Changing a nanobody against 4-oxalocrotonate tautomerase

The target is 4-oxalocrotonate tautomerase from Oscillospiraceae: MPFIDVKASCEITSEQELRLKEALGEAIARIPGKSESRLMLCFQDNMRMWYAGKDDGPTVMVHTAIYGTTTADAVEDFGQAAVGLMREVLGAKNVYLRMSQGTDWAF

The starting nanobody, numbered sequentially along its chain, is: EVQLVESGGGLVQAGGSLRLSCAASGSISDTLYAGWYRQAPGKQRVVVASIFGSGKTDYSNSVKGRFTISRDNAKNTVYLQMNSLKPEDTAVYYCWLLRYSGSSYWGQGTQVTVSS

Co-folded model of the target and the binder:
């Protein structure tokens, strides 16, 4: 059960959102036991964001939560793909990705 | 490090066909997302066709049914078959590719001109 929460300082057009949705669905499968079939996505655009004291972006924060745990290699593989995706699809200059892992879920 | 080189553009009459090729200098088997974009004079670059790591494809409404994106991992090449071409398809066509590693690449572009 993965959840991906994308906050962007720039606009995300409908066309960009579709590309991100499809590519994130592909990328989440790099984490063993995860797939698009249980993936929840959230997109927030036009966010008021600052990085290094500047607001000149585009800036993107990606939080991925997964049920259970995974390997450091899987985190790196997914993170590189997702960060690259934000840079190329949204033109993001600043991108962070953080993954939280654990069983503290209700569903 | 991968370089992308587009070819197959040119001048064609309306109703004709062209096949664009995007040759990569290295392996494309670890591709998350690849696509063809186009930029008409005075307009923004827009996506035309996409192919994902799974082989799933997607097309803009303006080309759906006329264009087909494909790839050949053995030849490290992405293709765009363009049929039933219209003057409105006149643009510079760009190949783009994003690896699962997060590395991305653009080609230099190839001109397609469709005359009436």
């Amino acid at each position: 059960m993965p959840f991906i929460d994308v906050k962007a300082s720039c606009e995300i057009t409908s066309e960009q959102e579709l590309r991100l949705k499809e590519a994130l669905g592909e990328a989440i499968a790099r984490i063993p036991g995860k797939s698009e079939s249980r993936l929840m996505l959230c997109f927030q655009d036009n966010m008021r964001m600052w990085y290094a004291g500047k607001d000149d972006g585009p800036t993107v924060m990606v939080h991925t939560a997964i049920y259970g745990t995974t390997t450091a290699d899987a985190v790196e593989d997914f993170g590189q793909a997702a960060v690259g995706l934000m840079r190329e699809v949204l033109g993001a200059k600043n991108v962070y990705l953080r993954m939280s892992q654990g069983t503290d879920w209700a569903f | 490090e991968v370089q992308l080189v587009e070819s197959g553009g040119g001048l064609v009459q309306a109703g004709g066909s062209l096949r664009l090729s995007c040759a990569a200098s290295g392996s494309i088997s670890d591709t998350l997302y690849a696509g063809w974009y186009r930029q008409a004079p005075g307009k923004q670059r827009v996506v035309v066709a996409s192919i994902f790591g799974s082989g799933k494809t997607d097309y803009s409404n303006s080309v759906k049914g006329r264009f087909t994106i494909s790839r050949d991992n053995a030849k490290n090449t992405v293709y765009l078959q363009m049929n039933s071409l219209k003057p409105e398809d006149t643009a510079v066509y760009y190949c783009w590719l994003l690896r699962y590693s997060g590395s991305s690449y653009w080609g230099q572009g190839t001109q397609v001109t469709v005359s009436s």

Every structure and binding outcome described here comes from computation, not from measurement.

What happens with L32->E, which puts an acidic side chain in the binder's CDR1?

Prediction: Computed binding goes down sharply. In the starting design, L32 rests against the target's helical residues A23, E26 and A27, whereas the variant cannot be placed reliably on the target. A likely reason is that two alanines offer a charge no partner, while E26 would repel it. The starting design remains the current lead.

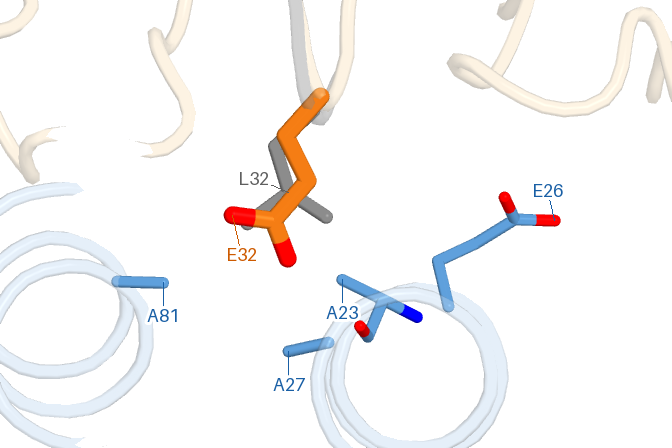
L32->E is laid onto the earlier design's pose, with the old side chain gray, the new one orange, and target residues A23, E26, A27 and A81 blue. Each close-up shows one of several predicted models, with close polar atoms joined by dashes; the discussion ignores those that don't recur across predictions.

How does Y100->N, a swap from an aromatic ring to a small amide in CDR3, affect the binder?

Prediction: The variant ranks far lower than the current lead. Y100 lies against the target's R30, and its backbone forms a hydrogen bond with the backbone of the target's A81. With asparagine, no dependable binding arrangement emerges. Asparagine has the same backbone groups, so the loss probably comes from removing the ring's broad surface.

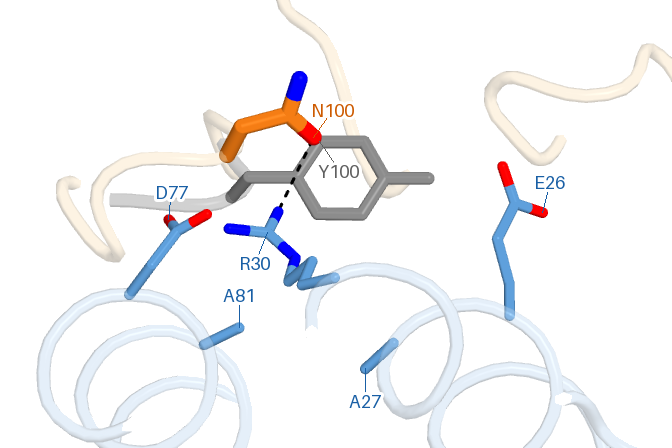
Y100->N is shown with target residues E26, A27, R30, D77 and A81.

The binder's F52, in CDR2, sits near acidic target residues. What does F52->R do?

Prediction: It is predicted to bind much worse. The phenylalanine contacts the target's E22, A23 and E26, but the arginine variant's position is uncertain. Glutamates have nonpolar carbons as well as charged tips, and a ring covering those carbons may be worth more here than an opposite charge.

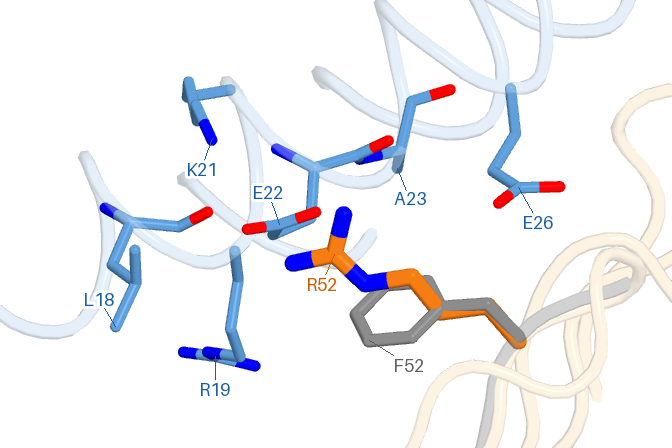
F52->R is overlaid on the earlier design's pose, near target residues R19, E22, A23 and E26.

What about L98->Y, which brings a ring and a hydroxyl to this CDR3 position?

Prediction: This change is expected to hurt badly. L98 nestles against the target's G84 and L85, and with tyrosine the complex is no longer modelled with confidence. Glycine lets a neighbour come very close to a helix, so the longer, rigid side chain may not fit where leucine does.

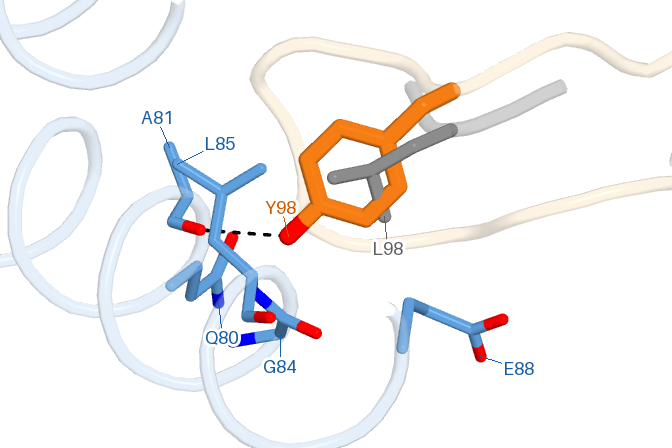
L98->Y appears beside target residues Q80, A81, G84, L85 and E88.

One position along in CDR3, what comes of R99->T?

Prediction: The variant ranks higher and becomes the current lead. R99 has no consistent contact with the target, and T99 only grazes the target's A81. Elsewhere, the binder's F52 gains contact with target R19, and its Y100 with target E26. The binder also gives up the hydrogen bond from Y37 to target R19, the contact of V47 with target E15, and the backbone bond from Y100 to target A81. The benefit therefore seems indirect, perhaps through the shape of the loop.

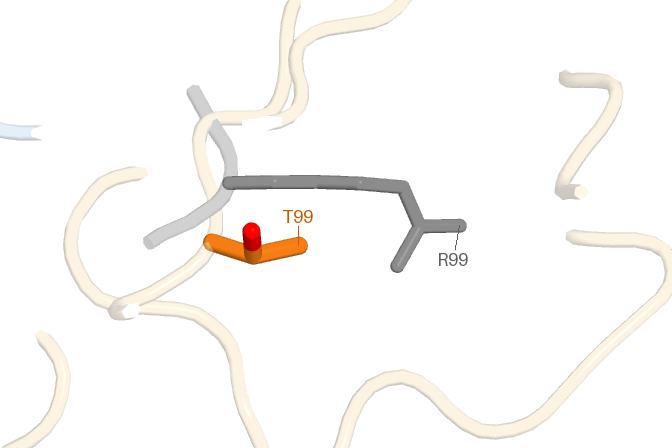
R99->T is shown with no target residue near enough to draw.

With threonine carried forward, how does T99->S, the removal of a methyl group, play out?

Prediction: Computed binding goes down steeply, so T99 stays. Serine loses the faint touch on the target's A81, and the binder's F52 and Y100 lose their contacts with target R19 and E26, respectively. New hydrogen bonds from the binder's Y33 and S50 to R19 do not compensate. Threonine's branch next to the backbone may hold CDR3 in a way that neither serine nor arginine does.

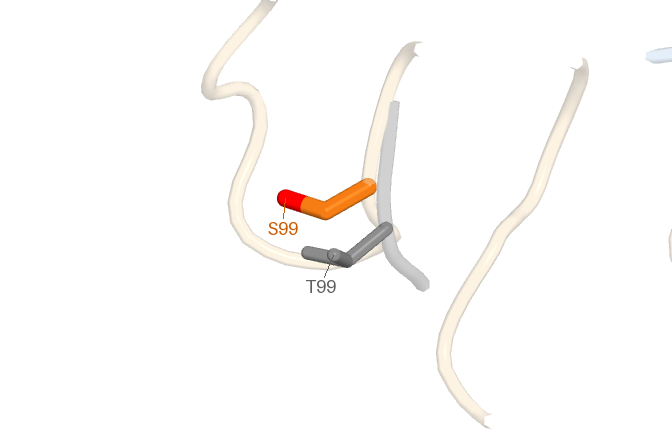
T99->S is seen close up, with no target residue within drawing range.

Back in CDR1, what is the effect of L32->Y?

Prediction: The tyrosine variant is predicted to bind far worse than the current lead. Leucine's fit against the target's A23, E26 and A27 gives way to a complex with no settled geometry. The ring and its hydroxyl may need more room than this spot offers.

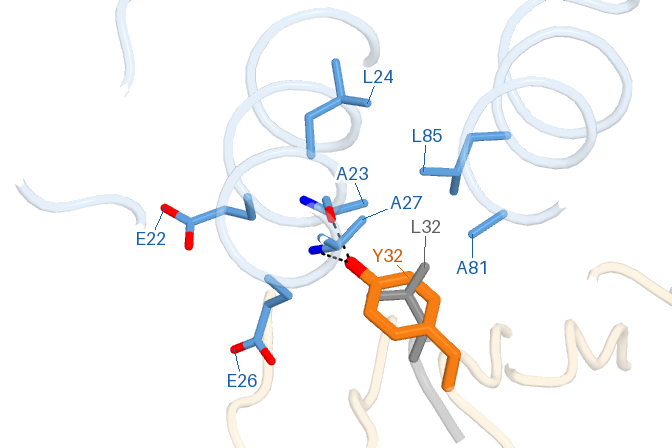
L32->Y is drawn among target residues including A23, E26, A27, A81 and L85.

How does the binder fare with F52->K, a flexible, positively charged side chain in CDR2?

Prediction: It ranks much lower. In the current lead, F52 covers the target's R19, E22 and A23, while the lysine variant yields no trustworthy placement. Lysine and arginine fare alike, which suggests that the ring's packing matters more than pairing with nearby acids. The target's R19 could also repel a positive charge.

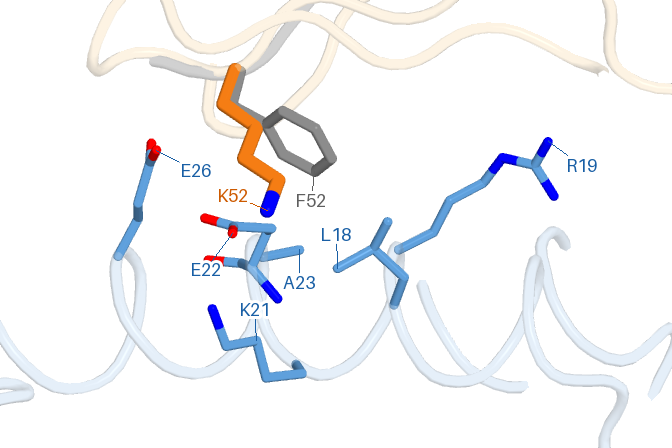
F52->K is superimposed on the earlier design's pose, beside target residues R19, E22, A23 and E26.

What follows from D58->Q, which replaces a CDR2 acid with a longer, neutral amide?

Prediction: Computed binding goes up by a large margin, and this variant, which also carries T99, becomes the current lead. D58 forms a salt bridge with the target's R19. Q58 instead hydrogen-bonds to the backbone of the target's L18 and lies against both L18 and R19, while the binder's Y33 gains a hydrogen bond to R19. Glutamine's extra reach plausibly allows a closer fit that outweighs the charge pair, especially since taking a charged group out of water is costly.

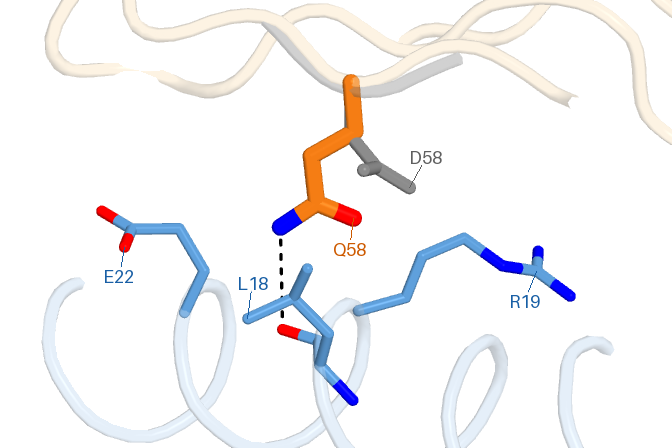
D58->Q is shown next to target residues L18, R19 and E22.

On this new background, what does L32->F, a purely nonpolar ring in CDR1, bring?

Prediction: The change is expected to hurt a great deal. L32 still sits against the target's A23, E26 and A27 in the current lead, but the phenylalanine variant has no well-defined place on the target. Since it fares like tyrosine without having a hydroxyl, ring bulk or shape is the likelier problem for both.

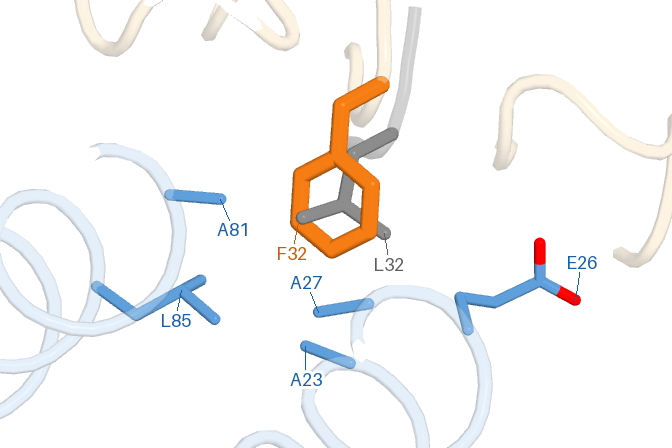
L32->F is pictured with target residues A23, E26, A27, A81 and L85.

What if Y100->F takes the hydroxyl off the CDR3 tyrosine?

Prediction: Computed binding is essentially unchanged, and the current lead keeps Y100. Either ring lies against the target's E26, A27 and R30. The hydroxyl thus appears to add little, leaving the ring as the useful part.

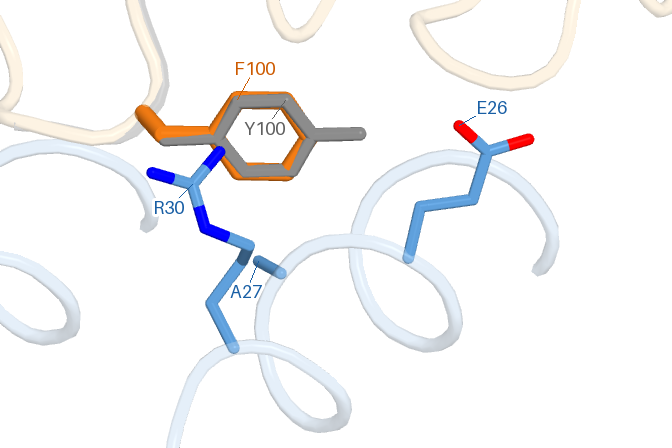
Y100->F is displayed against target residues E26, A27 and R30.

At the same binder position, where does Y100->V, a small branched side chain, rank?

Prediction: It ranks far below the current lead. Valine keeps contact with the target's R30 but not with E26 or A27. The binder's CDR1 suffers too, as D30 loses its salt bridge with target R30, L32 its contact with target A23, and Y33 its packing against target R19. A short side chain here may let the whole nanobody sit differently.

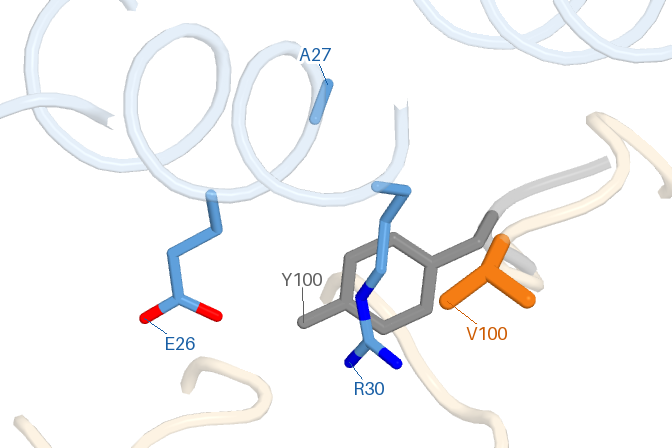
Y100->V is shown alongside target residues E26, A27 and R30.

And how does Y100->W, with its larger double ring, compare?

Prediction: Tryptophan is predicted to make the nanobody bind much worse. It touches the target's A27, R30 and A81 but leaves E26, and the binder's L32 comes away from target A23, E26 and A27. The binder does gain hydrogen bonds from Y37 to target R19 and from W96 to target E88, plus a contact from V47 to target E15. The bigger ring seems to shift the interface at the expense of L32.

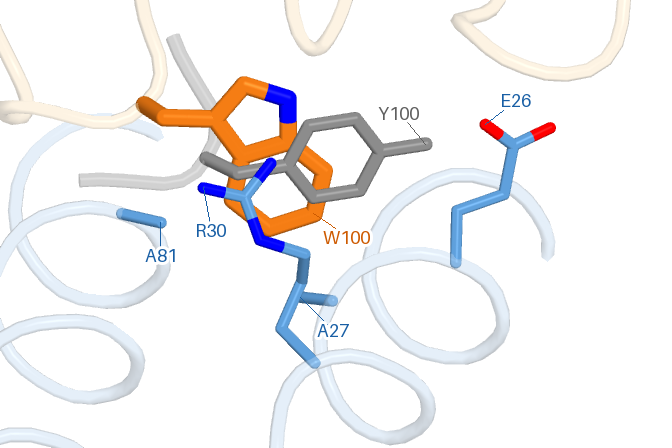
Y100->W appears with target residues E26, A27, R30 and A81.

What does the medium-sized, nonpolar side chain of Y100->L do there?

Prediction: Computed binding falls a long way. Of tyrosine's target partners, E26, A27 and R30, leucine retains only R30. The binder's L32 gains contact with target L85, and its L98 with target G84. However, its D30 loses the salt bridge to R30, and its Y33 and S101 stop packing against target R19 and D77, respectively. Nonpolar character alone apparently cannot stand in for a flat ring.

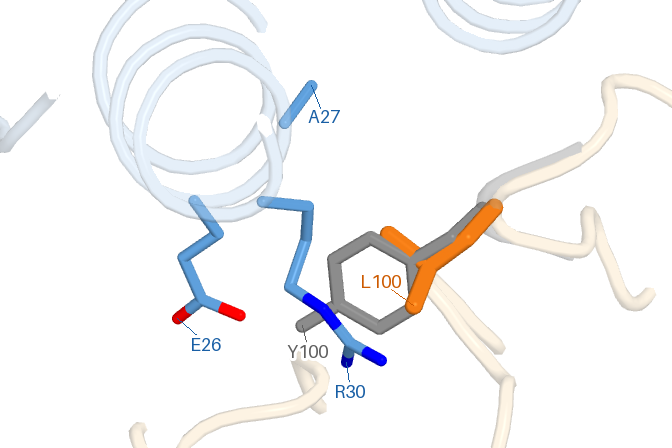
Y100->L is drawn near target residues E26, A27 and R30.

In CDR2, what happens when G53->S adds a small polar side chain?

Prediction: The variant ranks far lower. S53 keeps glycine's backbone hydrogen bond to the target's E26 and adds a side-chain bond to it. The binder's Y37 and S104 gain hydrogen bonds to target R19 and E88, and its L98 meets target G84, while its S101 and W106 lose contact with target D77 and E88. These contacts do not readily explain so large a drop. The loop may need a backbone shape that glycine adopts more easily.

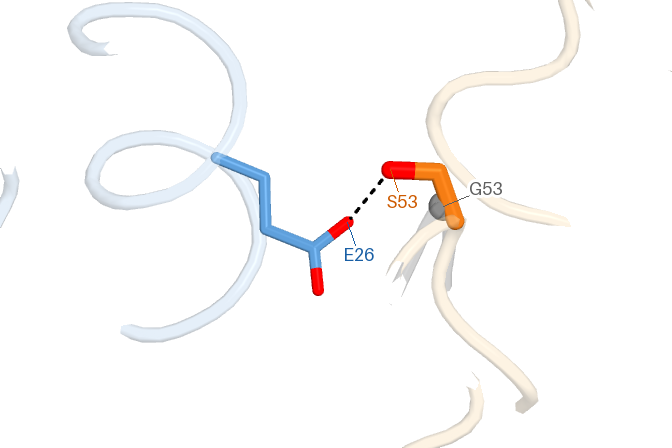
G53->S is shown with the target's E26.

How does L32->M, an unbranched and flexible nonpolar residue in CDR1, turn out?

Prediction: It is predicted to bind worse, though the drop is milder than for the earlier changes here. Methionine keeps the target's E26 and A27, loses A23, and reaches A81 and L85. Around target E26, the binder's F52 gains a contact and its Y100 a hydrogen bond, but G53 loses its backbone bond. The binder's Y37 also bonds to target E88. Methionine seems to offer suitable chemistry in a less suitable shape.

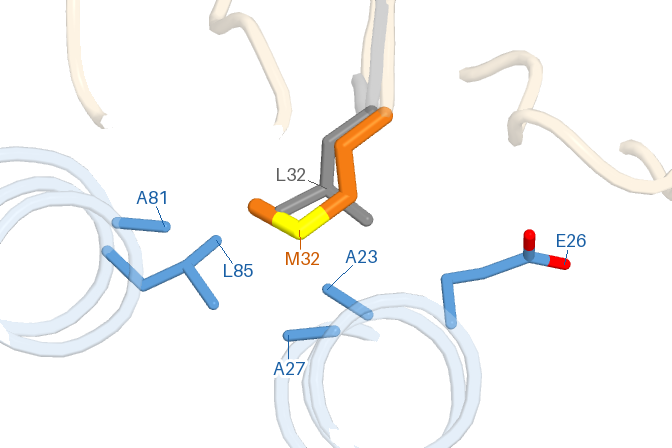
L32->M is seen among target residues A23, E26, A27, A81 and L85.

What is the result of L32->T, which makes that side chain shorter and partly polar?

Prediction: Threonine is expected to hurt severely. Where leucine spans the target's A23, E26 and A27, this variant's contacts cannot be assigned with any certainty. Threonine is probably too short to fill the space, and the alanine side chains offer its hydroxyl nothing.

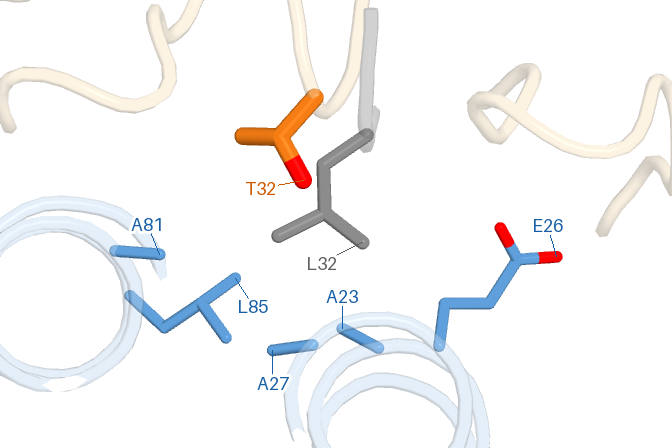
L32->T is pictured beside target residues A23, E26, A27, A81 and L85.

What does L98->R do, placing a positive charge in CDR3 near the target's E88?

Prediction: Computed binding goes down greatly, and the current lead stands. L98 rests on the target's A81 and L85, whereas the arginine variant finds no convincing position. Together with the tyrosine result, this suggests a close, nonpolar fit that tolerates longer, more polar side chains poorly.

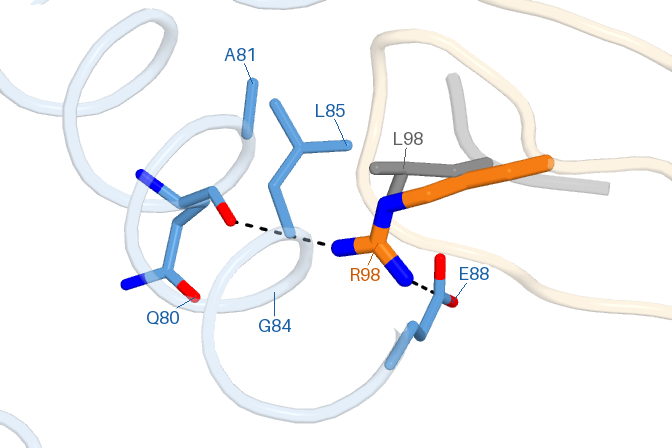
L98->R is shown amid target residues Q80, A81, G84, L85 and E88.

The best design overall carries R99->T/D58->Q. It is predicted to bind far better than the start, with a confidently modelled interface, and its sequence is: EVQLVESGGGLVQAGGSLRLSCAASGSISDTLYAGWYRQAPGKQRVVVASIFGSGKTQYSNSVKGRFTISRDNAKNTVYLQMNSLKPEDTAVYYCWLLTYSGSSYWGQGTQVTVSS

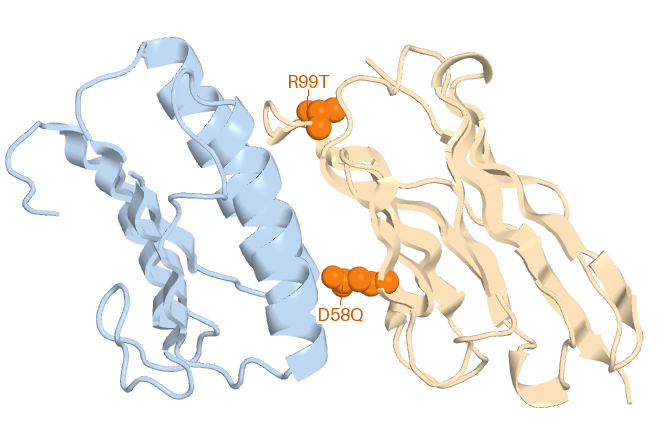
The whole final complex shows the target in pale blue and the binder in pale orange, with the side chains from R99->T/D58->Q as orange spheres.

So what does this target want from a binder? The predictions favor closely fitted nonpolar side chains on its helices. On the binder, that means leucine at 32 against target A23, E26 and A27, phenylalanine at 52 against R19, E22 and A23, leucine at 98 against A81 and L85, and tyrosine or phenylalanine at 100 against E26, A27 and R30.

Around these, the predictions favor glutamine at binder position 58 to reach the backbone of target L18, with glycine at 53 and threonine at 99, both perhaps for loop shape. The final model also has salt bridges from the binder's D30 and K56 to target R30 and E22, and hydrogen bonds from its Y33 and S54 to target R19 and E26, though no variant changes these residues.

The predictions argue against a positive charge at 52 or 98, tyrosine at 98, and serine at 53 or 99. They also disfavor aromatic, acidic or small polar residues at 32, and methionine less strongly, as well as either enlarging or removing the ring at 100. At this site, a nearby opposite charge or an extra hydrogen bond appears to be a poorer guide than how well a side chain fits.